Editing a minibinder against a DUF1893 domain-containing protein

The target is a DUF1893 domain-containing protein from Oscillospiraceae.

Target sequence: MTDAQLHELLKDNGYTLAVLKGDQVVFHSQERGLKPLYQLYRQQPELLRDSVIADKVTGKAAAVLAVLGGAKEVYSDLISEHAFQVLESGGVKTRYGGKAPYIINRTKTGMCPMETLVMDAASPEEGAARLIEFFEGLKEKQNGTEKNERH

Starting binder: SEEPRRILRRSYRALESPRLTPEERRLFRFLIALFHVANYGDYGYDGYYDDEDDEDDEYGEAANEDTEEFMRSFGMTYSELRRILLRYIRLFL

Folding the sequences together gives this model.
């Protein structure tokens, strides 16, 4: 699919995220933010392998998950420079409608929280570890482990 | 209601300080992200899609009771998190 076709796929369906294999959508979300891609990476990572990811806004955190998931291509309506660098270094073909130095949060206080969280990660693996620590702490990071020992 | 934005703005400015060690900067980034989510319930929105005019959108309708539950999953209170961020701001801004 061309850049224009991937853009229209997102727009016409109200998707913020679509994952494709062989021009077939195998996963989609209308939910804003990183959570759907993170859950896909953790729960069904095989869907990312050799995939084309169409993402409305791609920050560094999403780029980290795309590289580690083995995506072959990412199309973004808007990509951050940091995300672009991660994708290129990870050998993921990168196409976009626009590129920005960083993605500003809606509070106008700085970067979005996920971009902030992983900005100084030295590798995709380190970035993913921070995402796992953050998202798993929101559910049950301890999974029955005694919380009194948490630091 | 404006305090969380003020704290975040000052935190991002303090985050630019060259006096932060790599380890302090990493922790500071984590705490900033945690504070943002605790106040606005925004688990990773990437900012503006097309910044037309959505200045006063309030995502965090669940910022009250859900904030305390969210903070408990990390083993600290909101007041503790707030106090730590203010300390970083004082030290590095």
């Amino acid at each position: 699919m061309t850049d224009a076709q991937l853009h229209e796929l997102l727009k016409d369906n109200g998707y913020t995220l679509a994952v494709l294999k062989g021009d077939q959508v195998v996963f989609h979300s209308q939910e804003r933010g990183l959570k759907p891609l993170y859950q896909l990476y953790r729960q069904q990572p095989e869907l990312l392998r050799d995939s084309v990811i169409a993402d409305k806004v791609t920050g560094k955190a999403a780029a980290v998950l795309a590289v580690l998931g083995g995506a072959k291509e990412v199309y973004s309506d808007l990509i951050s420079e940091h995300a672009f660098q991660v994708l290129e270094s990870g050998g993921v073909k990168t196409r976009y409608g626009g590129k920005a130095p960083y993605i500003i949060n809606r509070t106008k206080t700085g970067m979005c929280p996920m971009e902030t969280l992983v900005m100084d990660a030295a590798s995709p693996e380190e970035g993913a570890a921070r995402l796992i620590e953050f998202f798993e702490g929101l559910k049950e990071k301890q999974n029955g482990t005694e919380k009194n020992e948490r630091h | 209601s404006e305090e969380p934005r003020r704290i975040l703005r000052r935190s991002y400015r303090a985050l630019e300080s060259p006096r932060l060690t790599p380890e302090e900067r990493r922790l500071f980034r984590f705490l900033i992200a945690l504070f943002h989510v605790a106040n606005y319930g925004d688990y990773g929105y990437d900012g503006y899609y097309d910044d037309e005019d959505d200045e006063d959108d309030e995502y965090g309708e669940a910022a009250n009771e859900d904030t305390e539950e969210f903070m408990r999953s990390f083993g600290m209170t909101y007041s503790e998190l707030r106090r730590i961020l203010l300390r970083y701001i004082r030290l590095f801004l």

Every structure and outcome here is a computer prediction, with nothing measured in a lab.

The first variant makes the edits R25K and G44W. The binder's R25 grazes the target's D120, while G44, in its long loop, brushes target G33, L34, P113 and M114. By the model, binding is about as likely as before, so the starting design remains the running best. K25 holds no steady contact, and W44 lies against target L34, K35 and F135, but binder F74 leaves target L138, perhaps cancelling any gain.

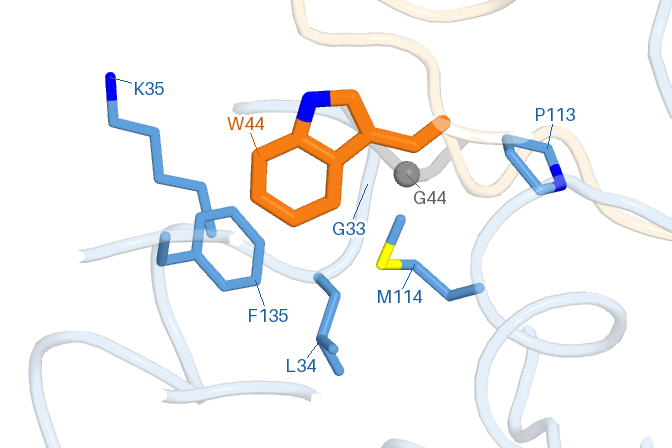
G44W near target L34, K35 and F135, with the old side chain gray, the new one orange and target residues blue. Only one of the repeated predictions is pictured each time, with dashes for its possible hydrogen bonds; the text counts only contacts that most of the models share.

F30T comes with S73L. F30, on the binder's second helix, rests on target L117, E133 and F134, while S73, on the third, skims G137, L138 and Q142. This variant is far less likely to bind, by the model, and is dropped. It cannot be placed reliably on the target. A small, polar threonine probably leaves a greasy patch uncovered, though S73L may share the blame.

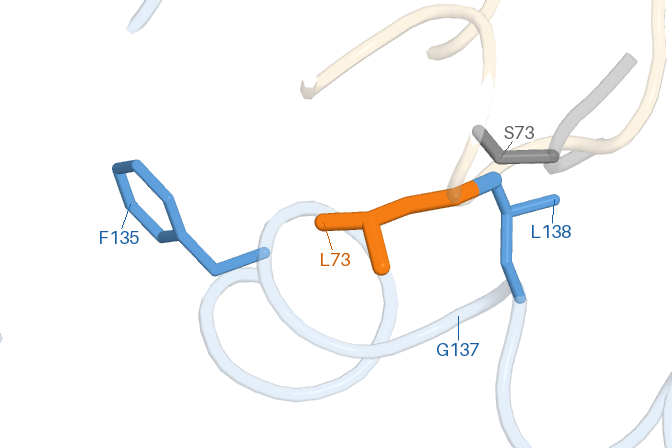
S73L with target F135, G137 and L138.

Next are R26N and Y59W. R26 lies against the target's R130 despite their like charges, and the loop's Y59 hydrogen-bonds to target R106. The model finds binding less likely, and neither edit stays. The binder shifts, N26 hardly reaches R130, and W59 touches R106 without the hydrogen bond. Either loss could outweigh relief from charge repulsion.

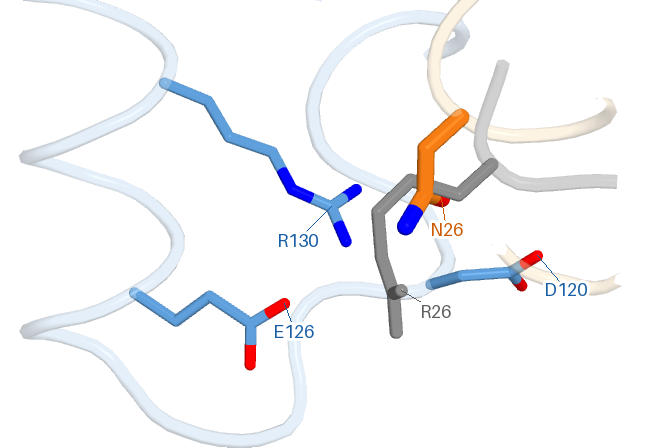
R26N with target D120, E126 and R130.

Y12F is paired with V37Y. On the first helix, Y12 rests on target T109, G110 and T116, hydrogen-bonding to T116 and the M111 backbone, while V37 touches target F134. The pair is more likely to bind, by the model, and becomes the running best. F12 keeps the packing without the hydrogen bonds, which therefore look dispensable. Y37 still meets F134, plausibly covering that ring better than valine does.

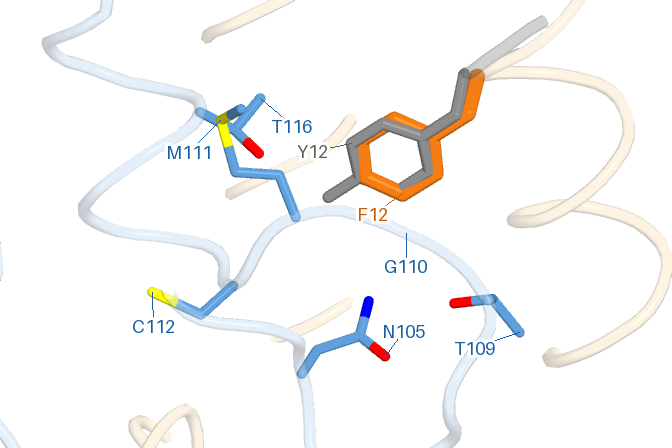
Y12F with target T109, G110, M111 and T116.

H36D and G47E follow. H36 sits against target N105 and P113, and the loop's G47 just brushes target L78. Predicted binding becomes more likely, and both edits join the running best. D36 keeps P113 and hydrogen-bonds to N105, whose amide suits a carboxylate. E47 has no steady partner in this structure, so the new bond is the more visible explanation, though the edits are not separated.

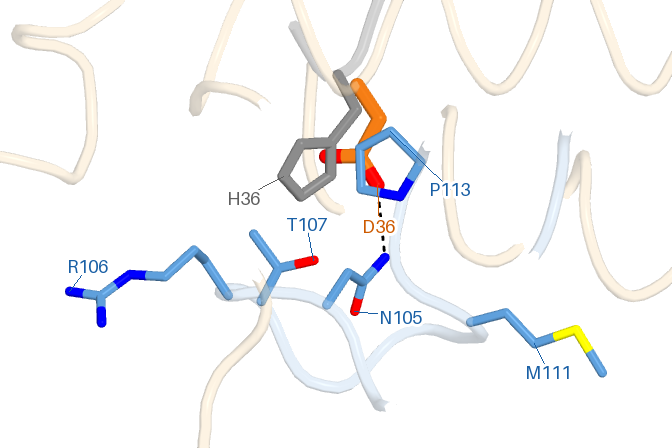
H36D with target N105 and P113.

Y49F and F70W alter two aromatics. The loop's Y49 now lies on target R32, K56 and V57, and F70, on the third helix, touches target F134. The modelled chance of binding falls sharply, and the variant is discarded. No dependable complex emerges, so contacts cannot show whether the missing hydroxyl or the bulkier ring is responsible.

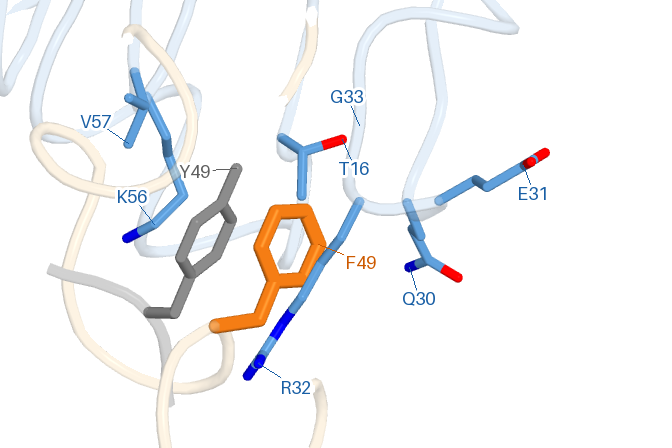
Y49F near target R32, K56 and V57, with the variant laid onto the earlier design's pose.

R25K returns with R72S, and neither arginine has a steady target contact. The model rates binding about equally likely, leaving the running best unchanged. K25 stays clear and S72 only grazes target Q142, as expected of positions outside the working interface.

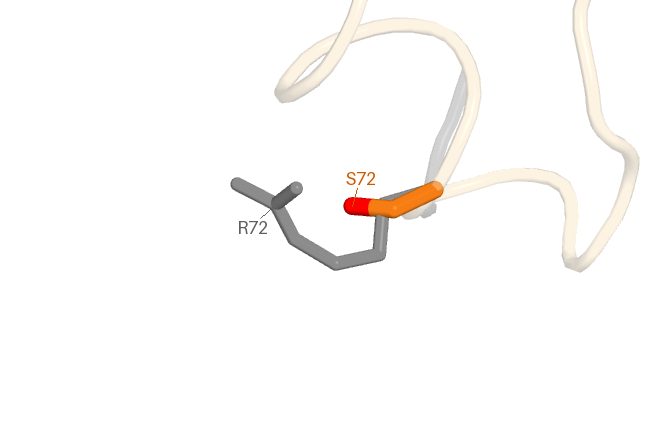
R72S, with no target residue close enough to be drawn.

F30H and D36E change the ring over target L117, E133 and F134 and the acid bonded to target N105. This variant is less likely to bind, by the model, and is set aside. H30 keeps the same neighbors, and E36 keeps the hydrogen bond while also reaching target C112. The contacts reveal no clear fault, but histidine may be too polar for its patch, or glutamate too long.

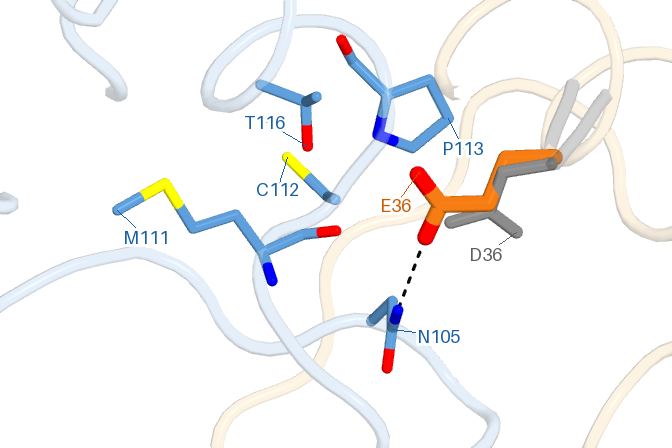
D36E with target N105, C112 and P113.

F30L is tried with R72S, replacing that same ring and an arginine with no steady partner. By the model, binding is more likely, and this becomes the running best. L30 touches only target L117, but the binder resettles, bringing Y37 onto target P113 and letting R29 hydrogen-bond to the T116 backbone. S72 has no steady contact and made no evident difference alongside R25K, so leucine is the likelier cause, perhaps by staying hydrophobic while allowing a closer fit.

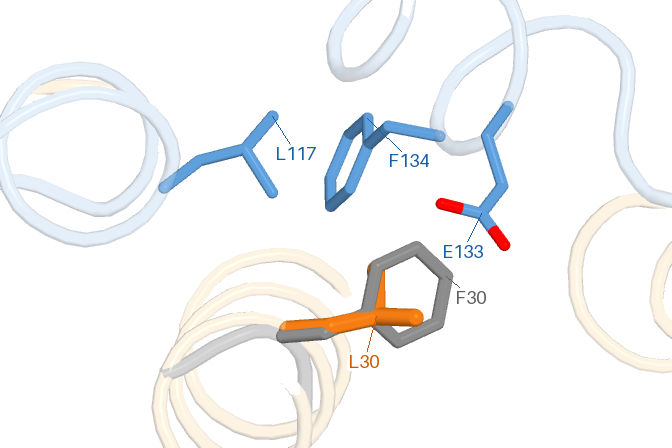
F30L with target L117, E133 and F134.

Then come D36W and Y37V. D36 bonds to target N105 and touches P113, while Y37 now spans target P113, M114 and F134. The result is much less likely to bind, by the model, and is not kept. W36 spreads across N105, R106, T107 and P113 without the hydrogen bond, and V37 retains only F134. The binder shifts and its D42 loses the target's L34 backbone, suggesting that bulk at 36 cannot replace a polar contact and the neighboring ring.

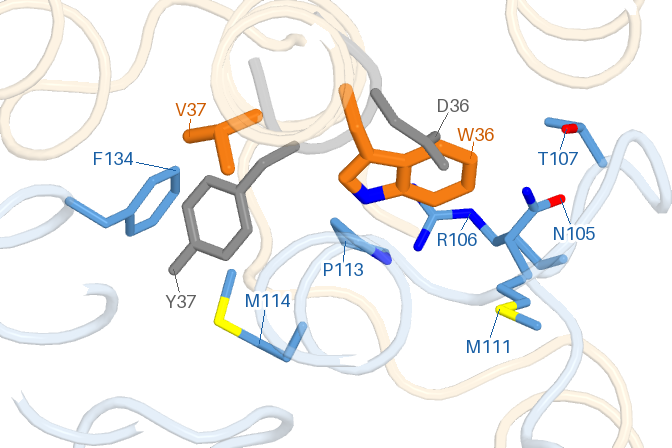
D36W and Y37V with target N105, P113, M114 and F134.

Y37V is now paired with A63S, again replacing the ring on target P113, M114 and F134, along with a loop alanine that has no steady contact. Binding is less likely in the model, so both are dropped. V37 loses M114, the binder moves, and its D42 again lets go. Since S63 also stays clear of the target, this points to the tyrosine's reach as useful.

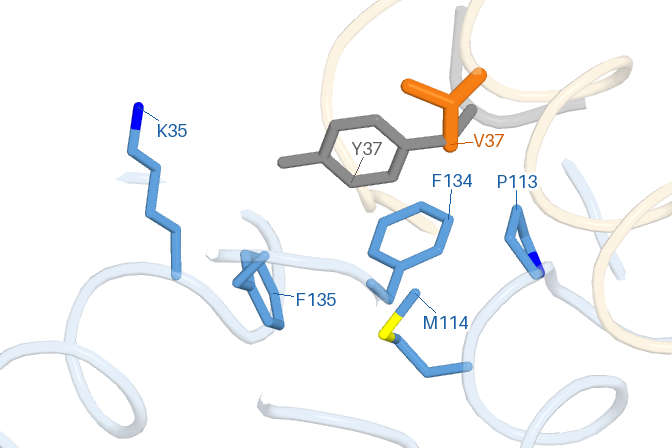
Y37V with target P113, M114 and F134.

Y45V goes with S73K. The loop's Y45 lies on target R32 and K56, hydrogen-bonding to the latter, and S73 makes a backbone hydrogen bond with target L138. The predicted likelihood of binding hardly moves, and the running best stands. V45 finds target V57 and K73 bonds to the F135 backbone, so new contacts may simply offset old ones.

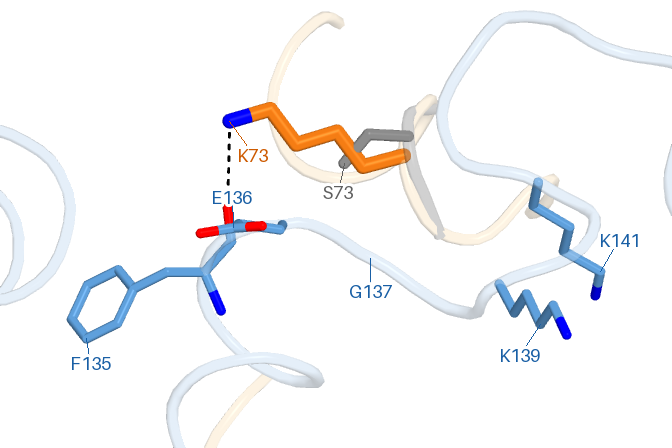
S73K with target F135, E136 and G137.

R26Q and F74Q introduce two glutamines. R26, still beside target R130, now forms a salt bridge with E133, while F74 covers target E133, F134, G137 and L138. The model makes this variant less likely to bind, and it is left behind. Q26 loses the salt bridge, and Q74 trades broad packing for a hydrogen bond to the F134 backbone, probably a poor exchange on a largely nonpolar surface.

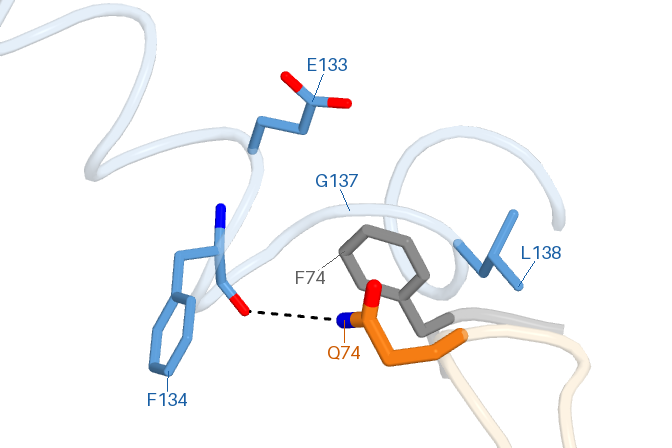
F74Q with target E133, F134, G137 and L138.

R26H and Y45R replace the arginine bridging to target E133 and the tyrosine on target R32 and K56. Modelled binding becomes less likely, and neither edit is retained. H26 touches R130 without the bridge. In a shifted pose, R45 moves to target I104, and binder Y43 leaves target G33, V57 and I103. Repulsion from R32 and K56 could be displacing the loop.

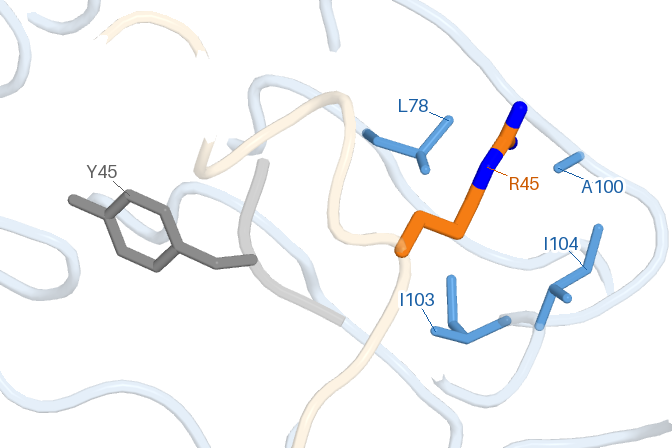
Y45R near target I103 and I104, with the old binder laid onto the new pose.

L30K and A33L alter neighboring turns of the second helix, where L30 touches target L117 and A33 nestles against P113 and F134. By the model, binding is far less likely, and the variant is rejected. K30 has no steady contact. L33 adds T116 and L117, but the binder shifts and its F12 leaves T116. A charge probably suits the greasy patch badly, and leucine may overfill alanine's space.

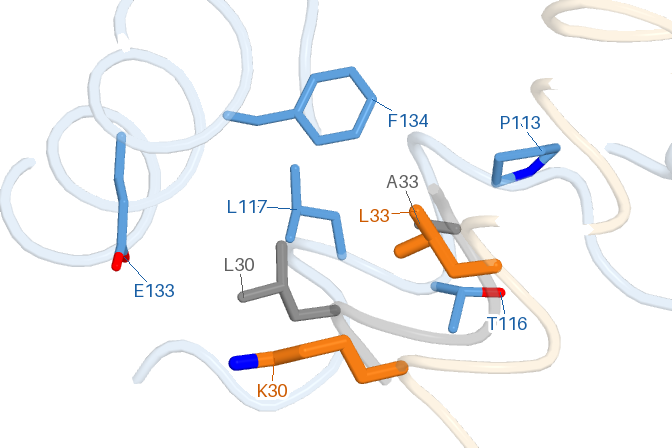
A33L and L30K with target P113, T116, L117 and F134.

On the first helix, R5Y and L8E change residues resting on target T107 and T109, respectively. The pair is far less likely to bind, by the model, and is not carried forward. Y5 keeps T107 and E8 hydrogen-bonds to both threonines, yet the binder moves and its Y43 loses target G33, V57 and I103. The local contacts do not explain the drop, though partly burying a charge at 8 could be costly.

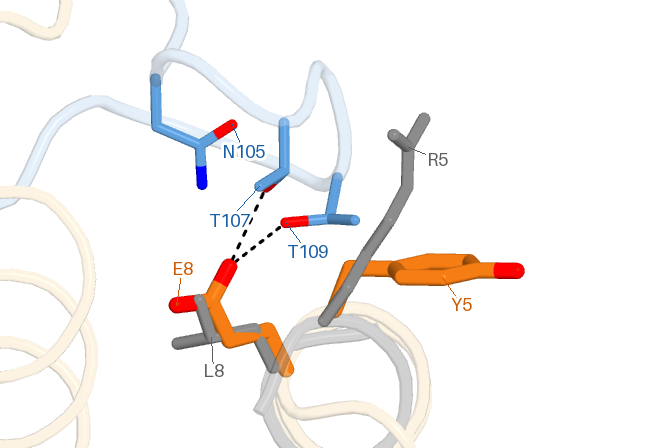
L8E and R5Y with target N105, T107 and T109.

Y40G accompanies Y45R. Y40 rests on target R106 and T107, and Y45 on R32 and K56. The model judges binding less likely, so the running best holds. G40 offers just a backbone hydrogen bond to R106, R45 scarcely touches R32, and binder Y37 loses target P113. Lost aromatic packing and a positive charge near a basic patch are both plausible causes.

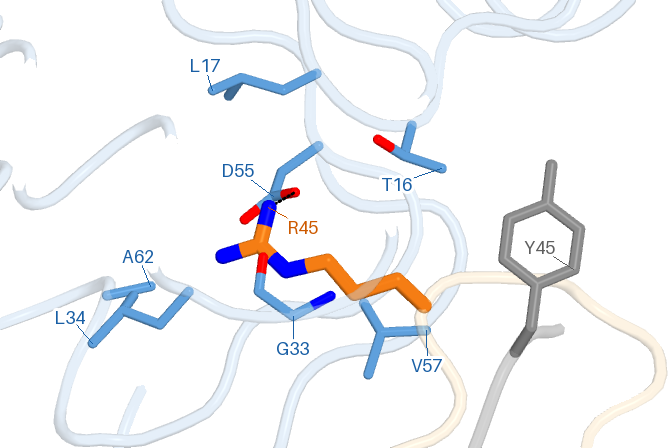
Y45R near target G33, L34 and V57, with the old binder laid onto the new pose.

The best design overall carries Y12F, F30L, H36D, V37Y, G47E and R72S. It has a confidently predicted interface and is far more likely to bind than the start, by the model.

Final binder: SEEPRRILRRSFRALESPRLTPEERRLFRLLIALFDYANYGDYGYDEYYDDEDDEDDEYGEAANEDTEEFMSSFGMTYSELRRILLRYIRLFL

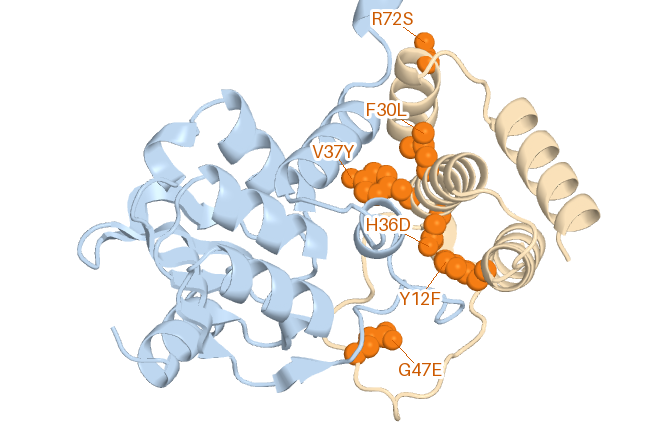
The final complex, with the target pale blue, the binder pale orange and the changed side chains as orange spheres.

The predictions favor a second helix that fits closely along target P113, M114, L117 and F134, with leucine at binder position 30, a small residue at 33 and tyrosine at 37. Beside this nonpolar core, they favor a short acid at 36 for target N105, and arginines at 26 and 29 for target E133 and D120, although 29 is never varied. The binder's L8 and F12 cover the target's T109 region, Y40 meets R106 and T107, and F70 and F74 cover F134, with F74 reaching L138. In the binder's loop, Y43 lies on target V57 and I103, and E47 ends up paired with K108.

Because the edits come in pairs, each preference is an inference. The predictions argue against polar or charged side chains at binder positions 8, 30 and 74, extra bulk at 33 and 36, smaller residues at 37 and 40, and arginine at 45, while 25 and 72 appear tolerant. Extra local contacts do not reliably help, particularly when the binder loses its hold elsewhere.